Mutations in a nanobody designed against a CENP-V/GFA domain protein

A phenylalanine at the very end of the target chain was the landmark of this site, surrounded in the starting model by residues from every CDR of the nanobody. The target was a CENP-V/GFA domain-containing protein from Aspergillaceae, possibly a single domain of it. Nothing was measured: all structures and effects on binding were computed.

Target sequence: MSFFPTPTSERSTHQGSCHCGAVRFHFSLSPPLSEYPVVNCNCSICSKNGYLLVYPSLKDFTLESGDETIRTHQFGRHQAKHEFCGTCGSSCFIRLVGEDAPSIVAVNVRLLEECDLDKLNYKKVDGRSF

Starting nanobody: QVQLQESGGGLVQAGGSLRLSCAASGRTYDLSTVGWFRQAPGKEREFVAAILLIFGPTKYVDSVKGRFTISRDNSKNTVYLEMNSLKPEDTAVYYCGASKSGYYDADRPEKYDYWGQGTQVTVSS

Structure prediction before any mutation:
Amino acid sequence: MSFFPTPTSERSTHQGSCHCGAVRFHFSLSPPLSEYPVVNCNCSICSKNGYLLVYPSLKDFTLESGDETIRTHQFGRHQAKHEFCGTCGSSCFIRLVGEDAPSIVAVNVRLLEECDLDKLNYKKVDGRSF
Amino acid sequence: QVQLQESGGGLVQAGGSLRLSCAASGRTYDLSTVGWFRQAPGKEREFVAAILLIFGPTKYVDSVKGRFTISRDNSKNTVYLEMNSLKPEDTAVYYCGASKSGYYDADRPEKYDYWGQGTQVTVSS
């Protein structure tokens, strides 16, 4: 069963940055963010990093600057790279490791410009139970 | 608005293997968890295994660890239960359940929003 929503004929575009501005990015998303089930997982890493996640396709995502500023945290089976700004600590992205990993990047919507977080649709995911 | 259909049950000798399938249709992207439960006659439905659909962490009841594997195929909207080294006590009707958005324990059947009709697994000695 696919966790990721099926793309529709509609898209939205978004820009974001870390707090200090060193990491900047943009992406497009289908379905649009206003209709997207933004993931709010309660597992330890997601709670501590404050993740509110969307999953654009890698082809629709562009890191504009800050690649050399990004630092990575991995744990457990090392299947995910948790990326944060090495200057200001903002939790930015999760990238997947492995030849069979889906071609997506997880983006923390807290970093988006001109985004009203209170108006998004959240999907609560009980990662702590696992 | 989600429908679940189990398949793959049957009769097998002790030590044998079966693979159950749970095919989903409808608004499957609303789901967060898929679980397998089983029910023997006169007993309550008991937890077997669950998978969190985001990146696949899994949970098992102790009696099946090392013998059963839950997995998924996103392209087919299907979750599988691979059952190896089957024992007569594994005999039951197996149900797949799915839950929507929420914070709840994956091993509690009352927290699942959708259920299939069940598939019989019978393990003979």

Residues were numbered sequentially along each chain, without an antibody numbering scheme. Each mutant was made from, and compared with, the best design so far, called the template.

1. T33I with I54L was predicted to impair binding severely. In the template, Thr33 of CDR1 rested against target Phe130, and Ile54 of CDR2 against target Phe3, Phe4 and Tyr55. The mutant could not be placed reliably on the target. A larger side chain at 33 or a differently branched one at 54 may have fitted poorly, but their effects were not separated.

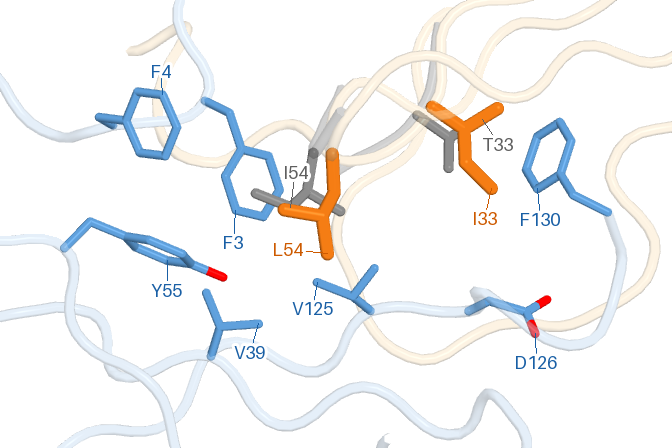
T33I and I54L near target Phe3, Phe4, Tyr55 and Phe130, with old side chains gray, new ones orange and target residues blue. Here and below, any dashes link polar atoms that lie close in one sampled model; the discussion ignores those that don't recur across predictions.

2. For F55L with D105K, the expected result was much worse binding. Binder Phe55 in CDR2 had lain against target Phe4, Tyr55, Leu96 and Ile104, of which leucine kept only Leu96. In CDR3, lysine replaced an aspartate lying close to the like-charged target Asp126, and hydrogen-bonded to that residue through its backbone. Binder Ala24, Val34 and Leu53 also lost touch with target Met1, while Thr28 and Asn74 gained contacts nearby. Any relief of charge repulsion was apparently outweighed.

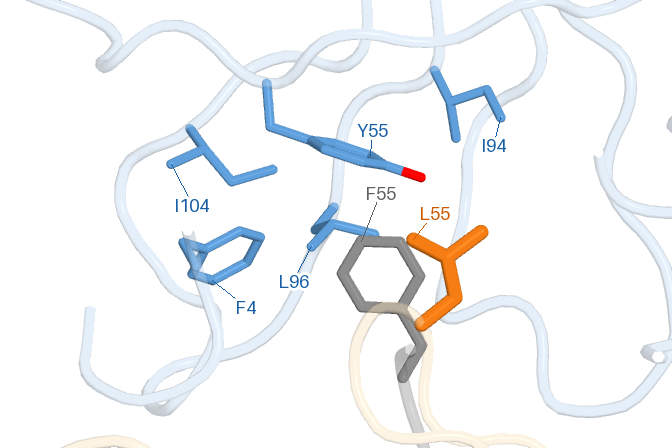
F55L beside target Phe4, Tyr55, Leu96 and Ile104.

3. When L53F was tried, modelled binding dropped steeply. Leu53 in CDR2 had nestled against target Met1 and Phe3, and with phenylalanine no dependable complex emerged. As this was a lone mutation that kept the position hydrophobic, the ring was presumably too bulky or too rigid for the space.

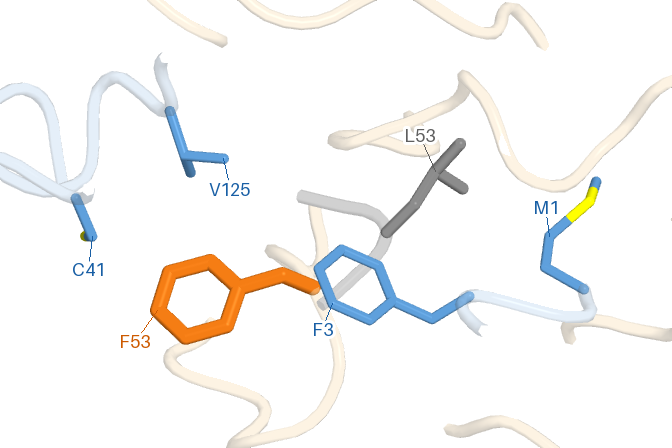
L53F beside target Met1 and Phe3.

4. With L52R, predicted binding deteriorated greatly relative to the template. Leu52 in CDR2 had made nonpolar contact with target Val125 and Phe130, whereas the mutant's position on the target was uncertain. A long, charged side chain probably could not be accommodated against these hydrophobic neighbors.

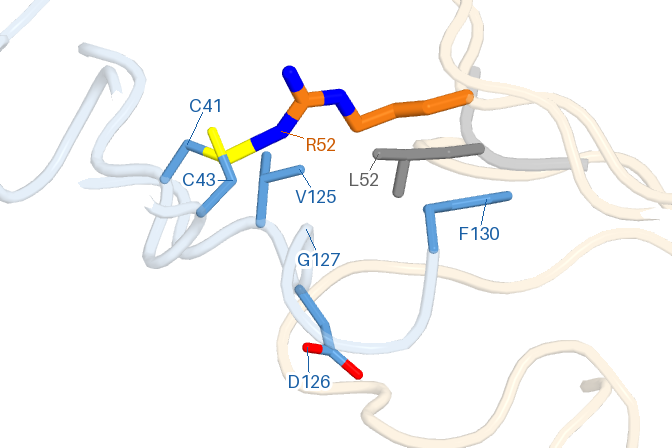
L52R beside target Val125 and Phe130.

5. S32W and Y103N were evaluated together and badly hurt computed binding. Ser32 in CDR1 had only grazed target Phe3 and Lys123 to Val125. Tyr103 in CDR3 had hydrogen-bonded to the backbone of target Asn40 and lain across Asn42, Lys124, Val125 and Asp126. No trustworthy binding mode remained. Crowding by tryptophan, loss of the tyrosine's broad surface, or both could have been responsible.

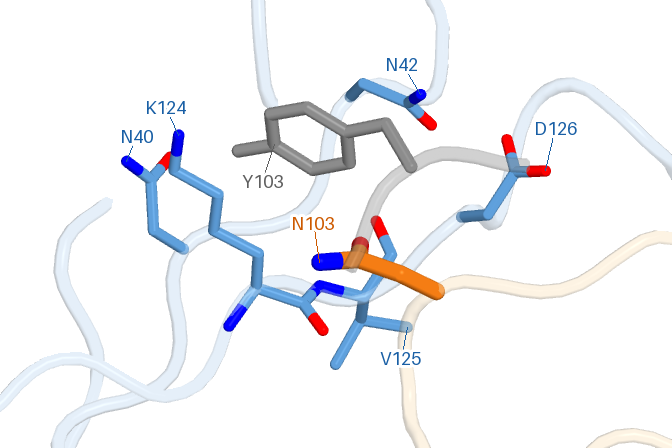
Y103N beside target Asn40, Asn42 and Lys124 to Asp126.

6. T58V was expected to come out level with the template. Threonine and valine, which are similar in shape, both merely brushed target Phe130 from this CDR2 position. Hydrogen bonds from framework Asp73 and Asn77 to the backbone of target Met1 and Ser2 disappeared at no evident cost. The mutation was not retained.

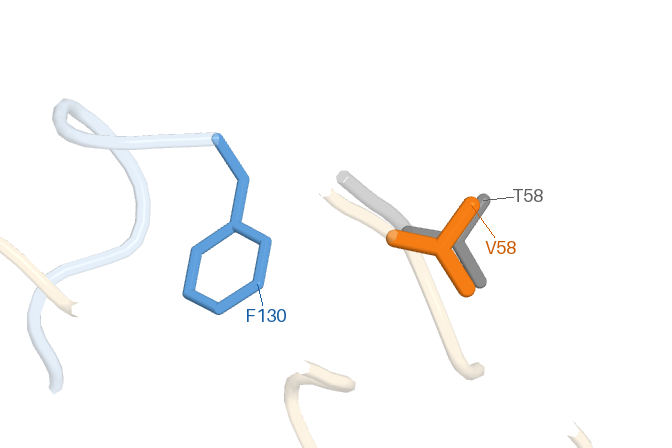
T58V near target Phe130.

7. F55Y with Y103V impaired modelled binding. Tyrosine at binder position 55 kept target Leu96 but lost Phe4, Tyr55 and Ile104. Valine at 103 gave up the hydrogen bond to target Asn40 and the extensive packing, leaving only a faint contact with Asp126. A short, branched side chain plausibly lacked the reach needed there, though either mutation could have contributed.

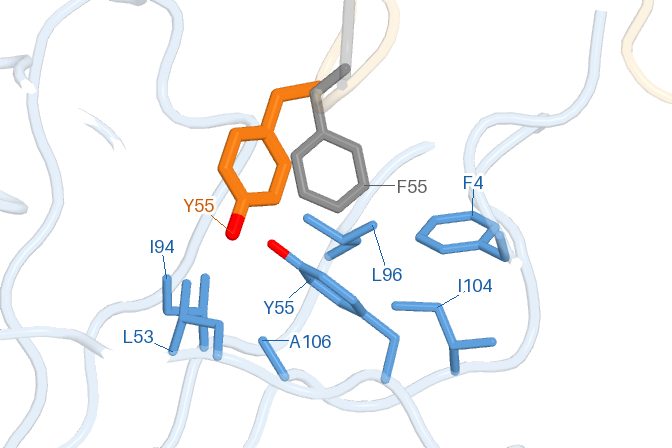
F55Y beside target Phe4, Tyr55, Leu96 and Ile104.

8. The predicted outcome of Y103L with Y104D was far weaker binding. The template's Tyr103 had spanned target Asn40, Asn42 and Lys124 to Asp126, while Tyr104 had hydrogen-bonded to Asp126 through its backbone. The mutant had no reliable placement. Leucine offered neither an aromatic ring nor a hydroxyl, which may explain the result, although the neighboring aspartate's share was unknown.

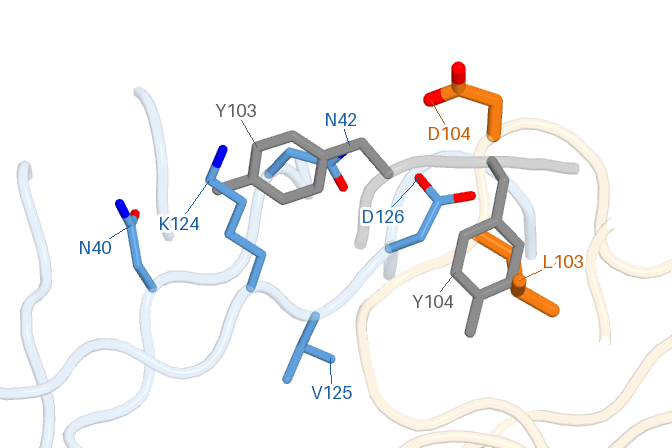
Y103L and Y104D, laid onto the earlier design's pose, near target Asn40, Asn42 and Lys124 to Asp126.

9. L31F with D105P was tried next, and modelled binding rose. Phe31 in CDR1 preserved the backbone hydrogen bond to target Lys123 and added packing against Met1. Pro105 only skimmed target Asp126 and Ser129, and removed the like-charge pairing. Framework hydrogen bonds to the backbone of target Met1 and Ser2 shifted from Asp73 and Asn77 to Arg72 and Asn74, and Tyr103 lost its packing against Asp126. Better burial of the methionine and reduced repulsion were both plausible causes. This mutant became the template.

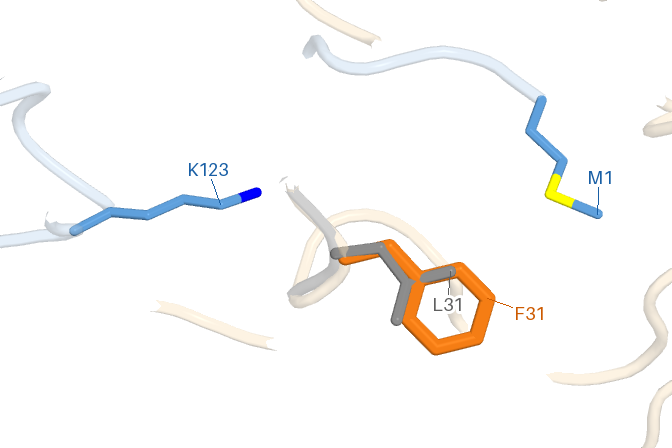
L31F beside target Met1 and Lys123.

10. Y104E improved predicted binding over the new template. Tyr104 in CDR3 had by then made only glancing contact with target Asp126 and Ser129, and glutamate likewise just reached Asp126. A hydrogen bond from binder Tyr103 to target Asn40 was lost. The contacts did not explain the gain. Y104E was carried forward.

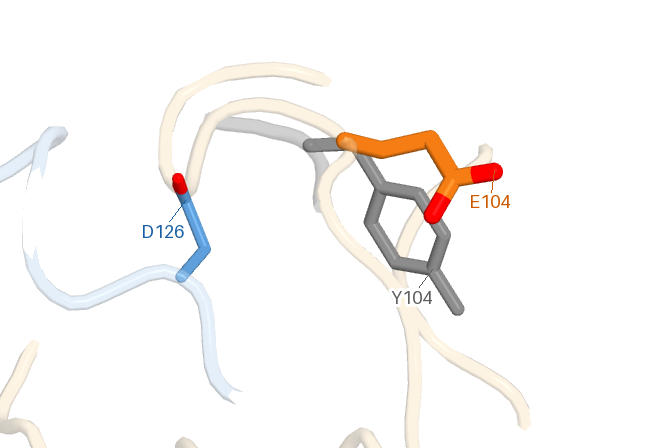
Y104E near target Asp126.

11. Evaluation of I51T with L52P showed a large loss of computed binding. In CDR2, Ile51 had scarcely met target Phe130, while Leu52 had pressed against it and Val125. The mutant could not be docked with confidence. Proline removed much of the leucine's hydrophobic surface and may have distorted the backbone, while threonine may have weakened the nanobody's own packing.

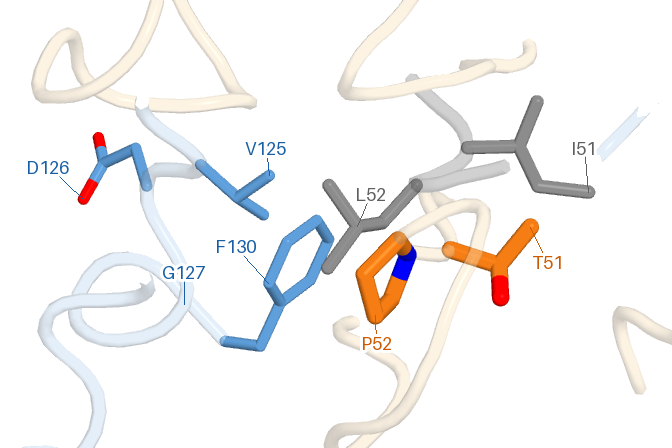
I51T and L52P near target Val125 and Phe130.

12. I54L with F55W was predicted to finish even with the template. Leu54 kept the isoleucine's contacts with target Phe3 and Tyr55 and also reached Phe4. Trp55 made no consistent contact, whereas Phe55 had touched target Phe4 and Leu96. Packing at 55 therefore seemed dispensable in this setting, unless the leucine compensated. The tolerance of I54L also cast suspicion on T33I in mutant 1, although the templates differed. Neither mutation was kept.

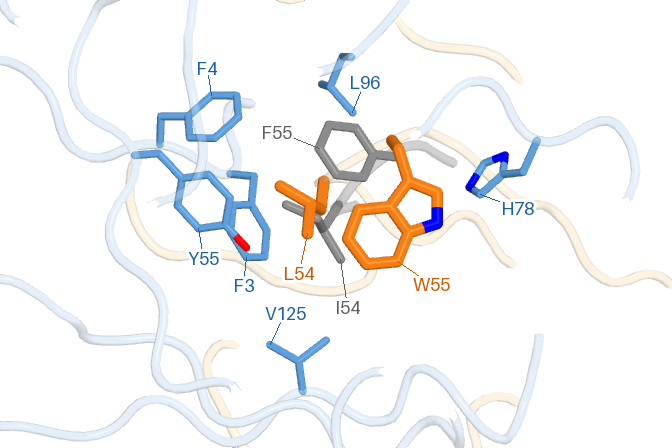
I54L and F55W near target Phe3, Phe4, Tyr55 and Leu96.

13. P57R with K100D was predicted to improve binding. Arg57 in CDR2 maintained the proline's packing against target Phe130 and added a hydrogen bond to its backbone. In CDR3, Lys100 had lightly touched target Lys123 and Lys124, and aspartate stayed at the fringe of Lys123, perhaps a better charge match. Framework Leu4 and Cys22 gained contact with target Met1, and Thr28 formed a backbone hydrogen bond with Ser2. Binder Leu52 lost Val125, and Leu53 lost Met1. Neither mutation could be credited alone, and both entered the template.

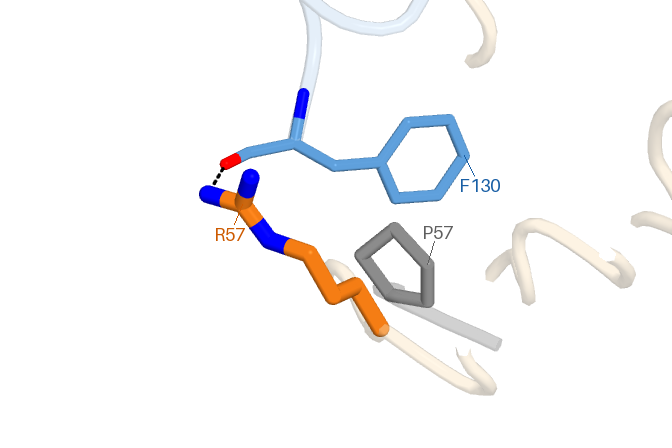
P57R beside target Phe130.

14. Y103N with E104M was expected to give much poorer binding. Asn103 retained target Lys124 but lost Asn42, Val125 and the hydrogen bond to the Asn40 backbone. Met104 stayed peripheral, like the glutamate. Binder Asp30 also let go of target Phe4 and Pro37, and Thr33 of Phe130. New contacts from binder Ser32, Leu52 and Gly102 evidently did not compensate. The result again pointed to Tyr103, though reversing the earlier gain at 104 may have contributed.

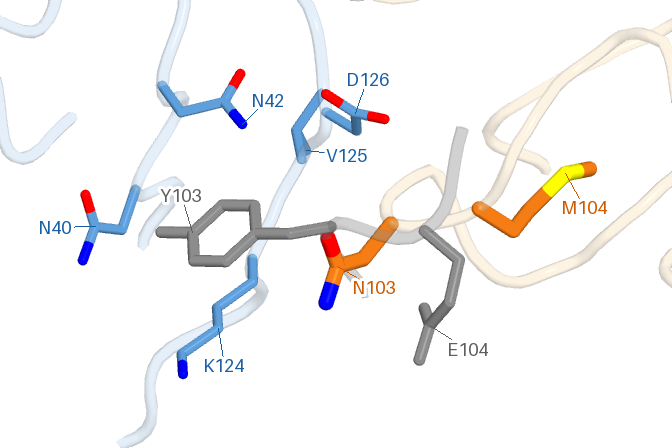
Y103N and E104M near target Asn40, Asn42 and Lys124 to Asp126.

15. On introducing D30G with L53W, modelled binding fell sharply. Asp30 in CDR1 had formed a salt bridge with target Lys123, lain against Pro37 and made backbone hydrogen bonds with Ser2 and Phe4. Leu53 had contacted target Phe3. No credible complex was obtained. Glycine removed the charge and probably loosened the loop, while tryptophan may have repeated the crowding inferred for L53F.

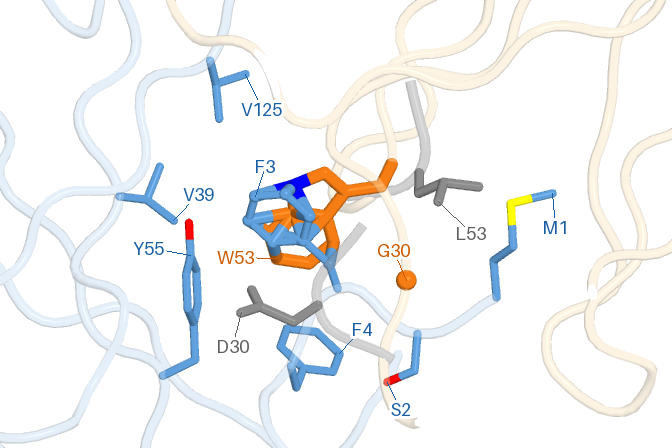
D30G and L53W near target Met1, Ser2, Phe3 and Phe4.

The best design was mutant 13, carrying L31F, P57R, K100D, Y104E and D105P. It had a confidently modelled interface and was predicted to bind far better than the starting nanobody.

Final nanobody: QVQLQESGGGLVQAGGSLRLSCAASGRTYDFSTVGWFRQAPGKEREFVAAILLIFGRTKYVDSVKGRFTISRDNSKNTVYLEMNSLKPEDTAVYYCGASDSGYEPADRPEKYDYWGQGTQVTVSS

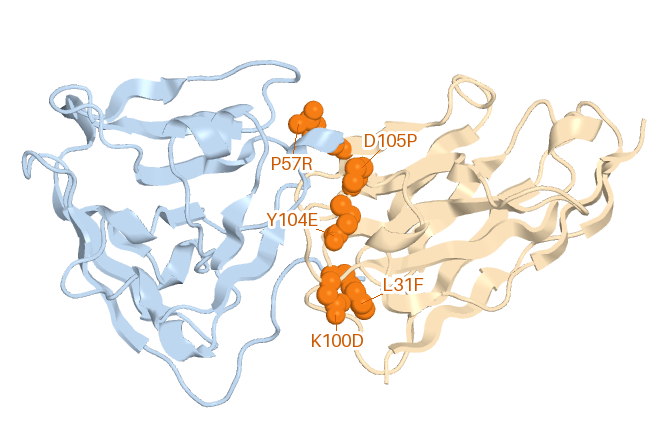
The final complex, with the target pale blue, the binder pale orange and side chains differing from the start as orange spheres.

The predictions favored a binder that held both ends of the target chain. Target Met1 sat among nonpolar binder residues Leu4, Cys22, Ala24, Phe31, Val34 and Val79, with aliphatic side chains at 53 and 54 covering Phe3 and its neighbors. Target Phe130 was enclosed by binder Thr33, Ala50, Leu52, Arg57, Lys59 and Ala106, with the arginine also bonding to its backbone. Between the ends, the favored arrangement had an acidic residue at binder position 30 facing target Lys123, backbone pairing of Gly102 with Lys124, and a tyrosine at 103 reaching Asn40 and Asn42. Glutamate at 104 was preferred for unclear reasons, and 58 tolerated valine. The clearest things to avoid were an aromatic ring at 53 and arginine at 52. Proline at 52 and smaller residues at 103 also accompanied predicted losses, although they were only tried alongside other mutations.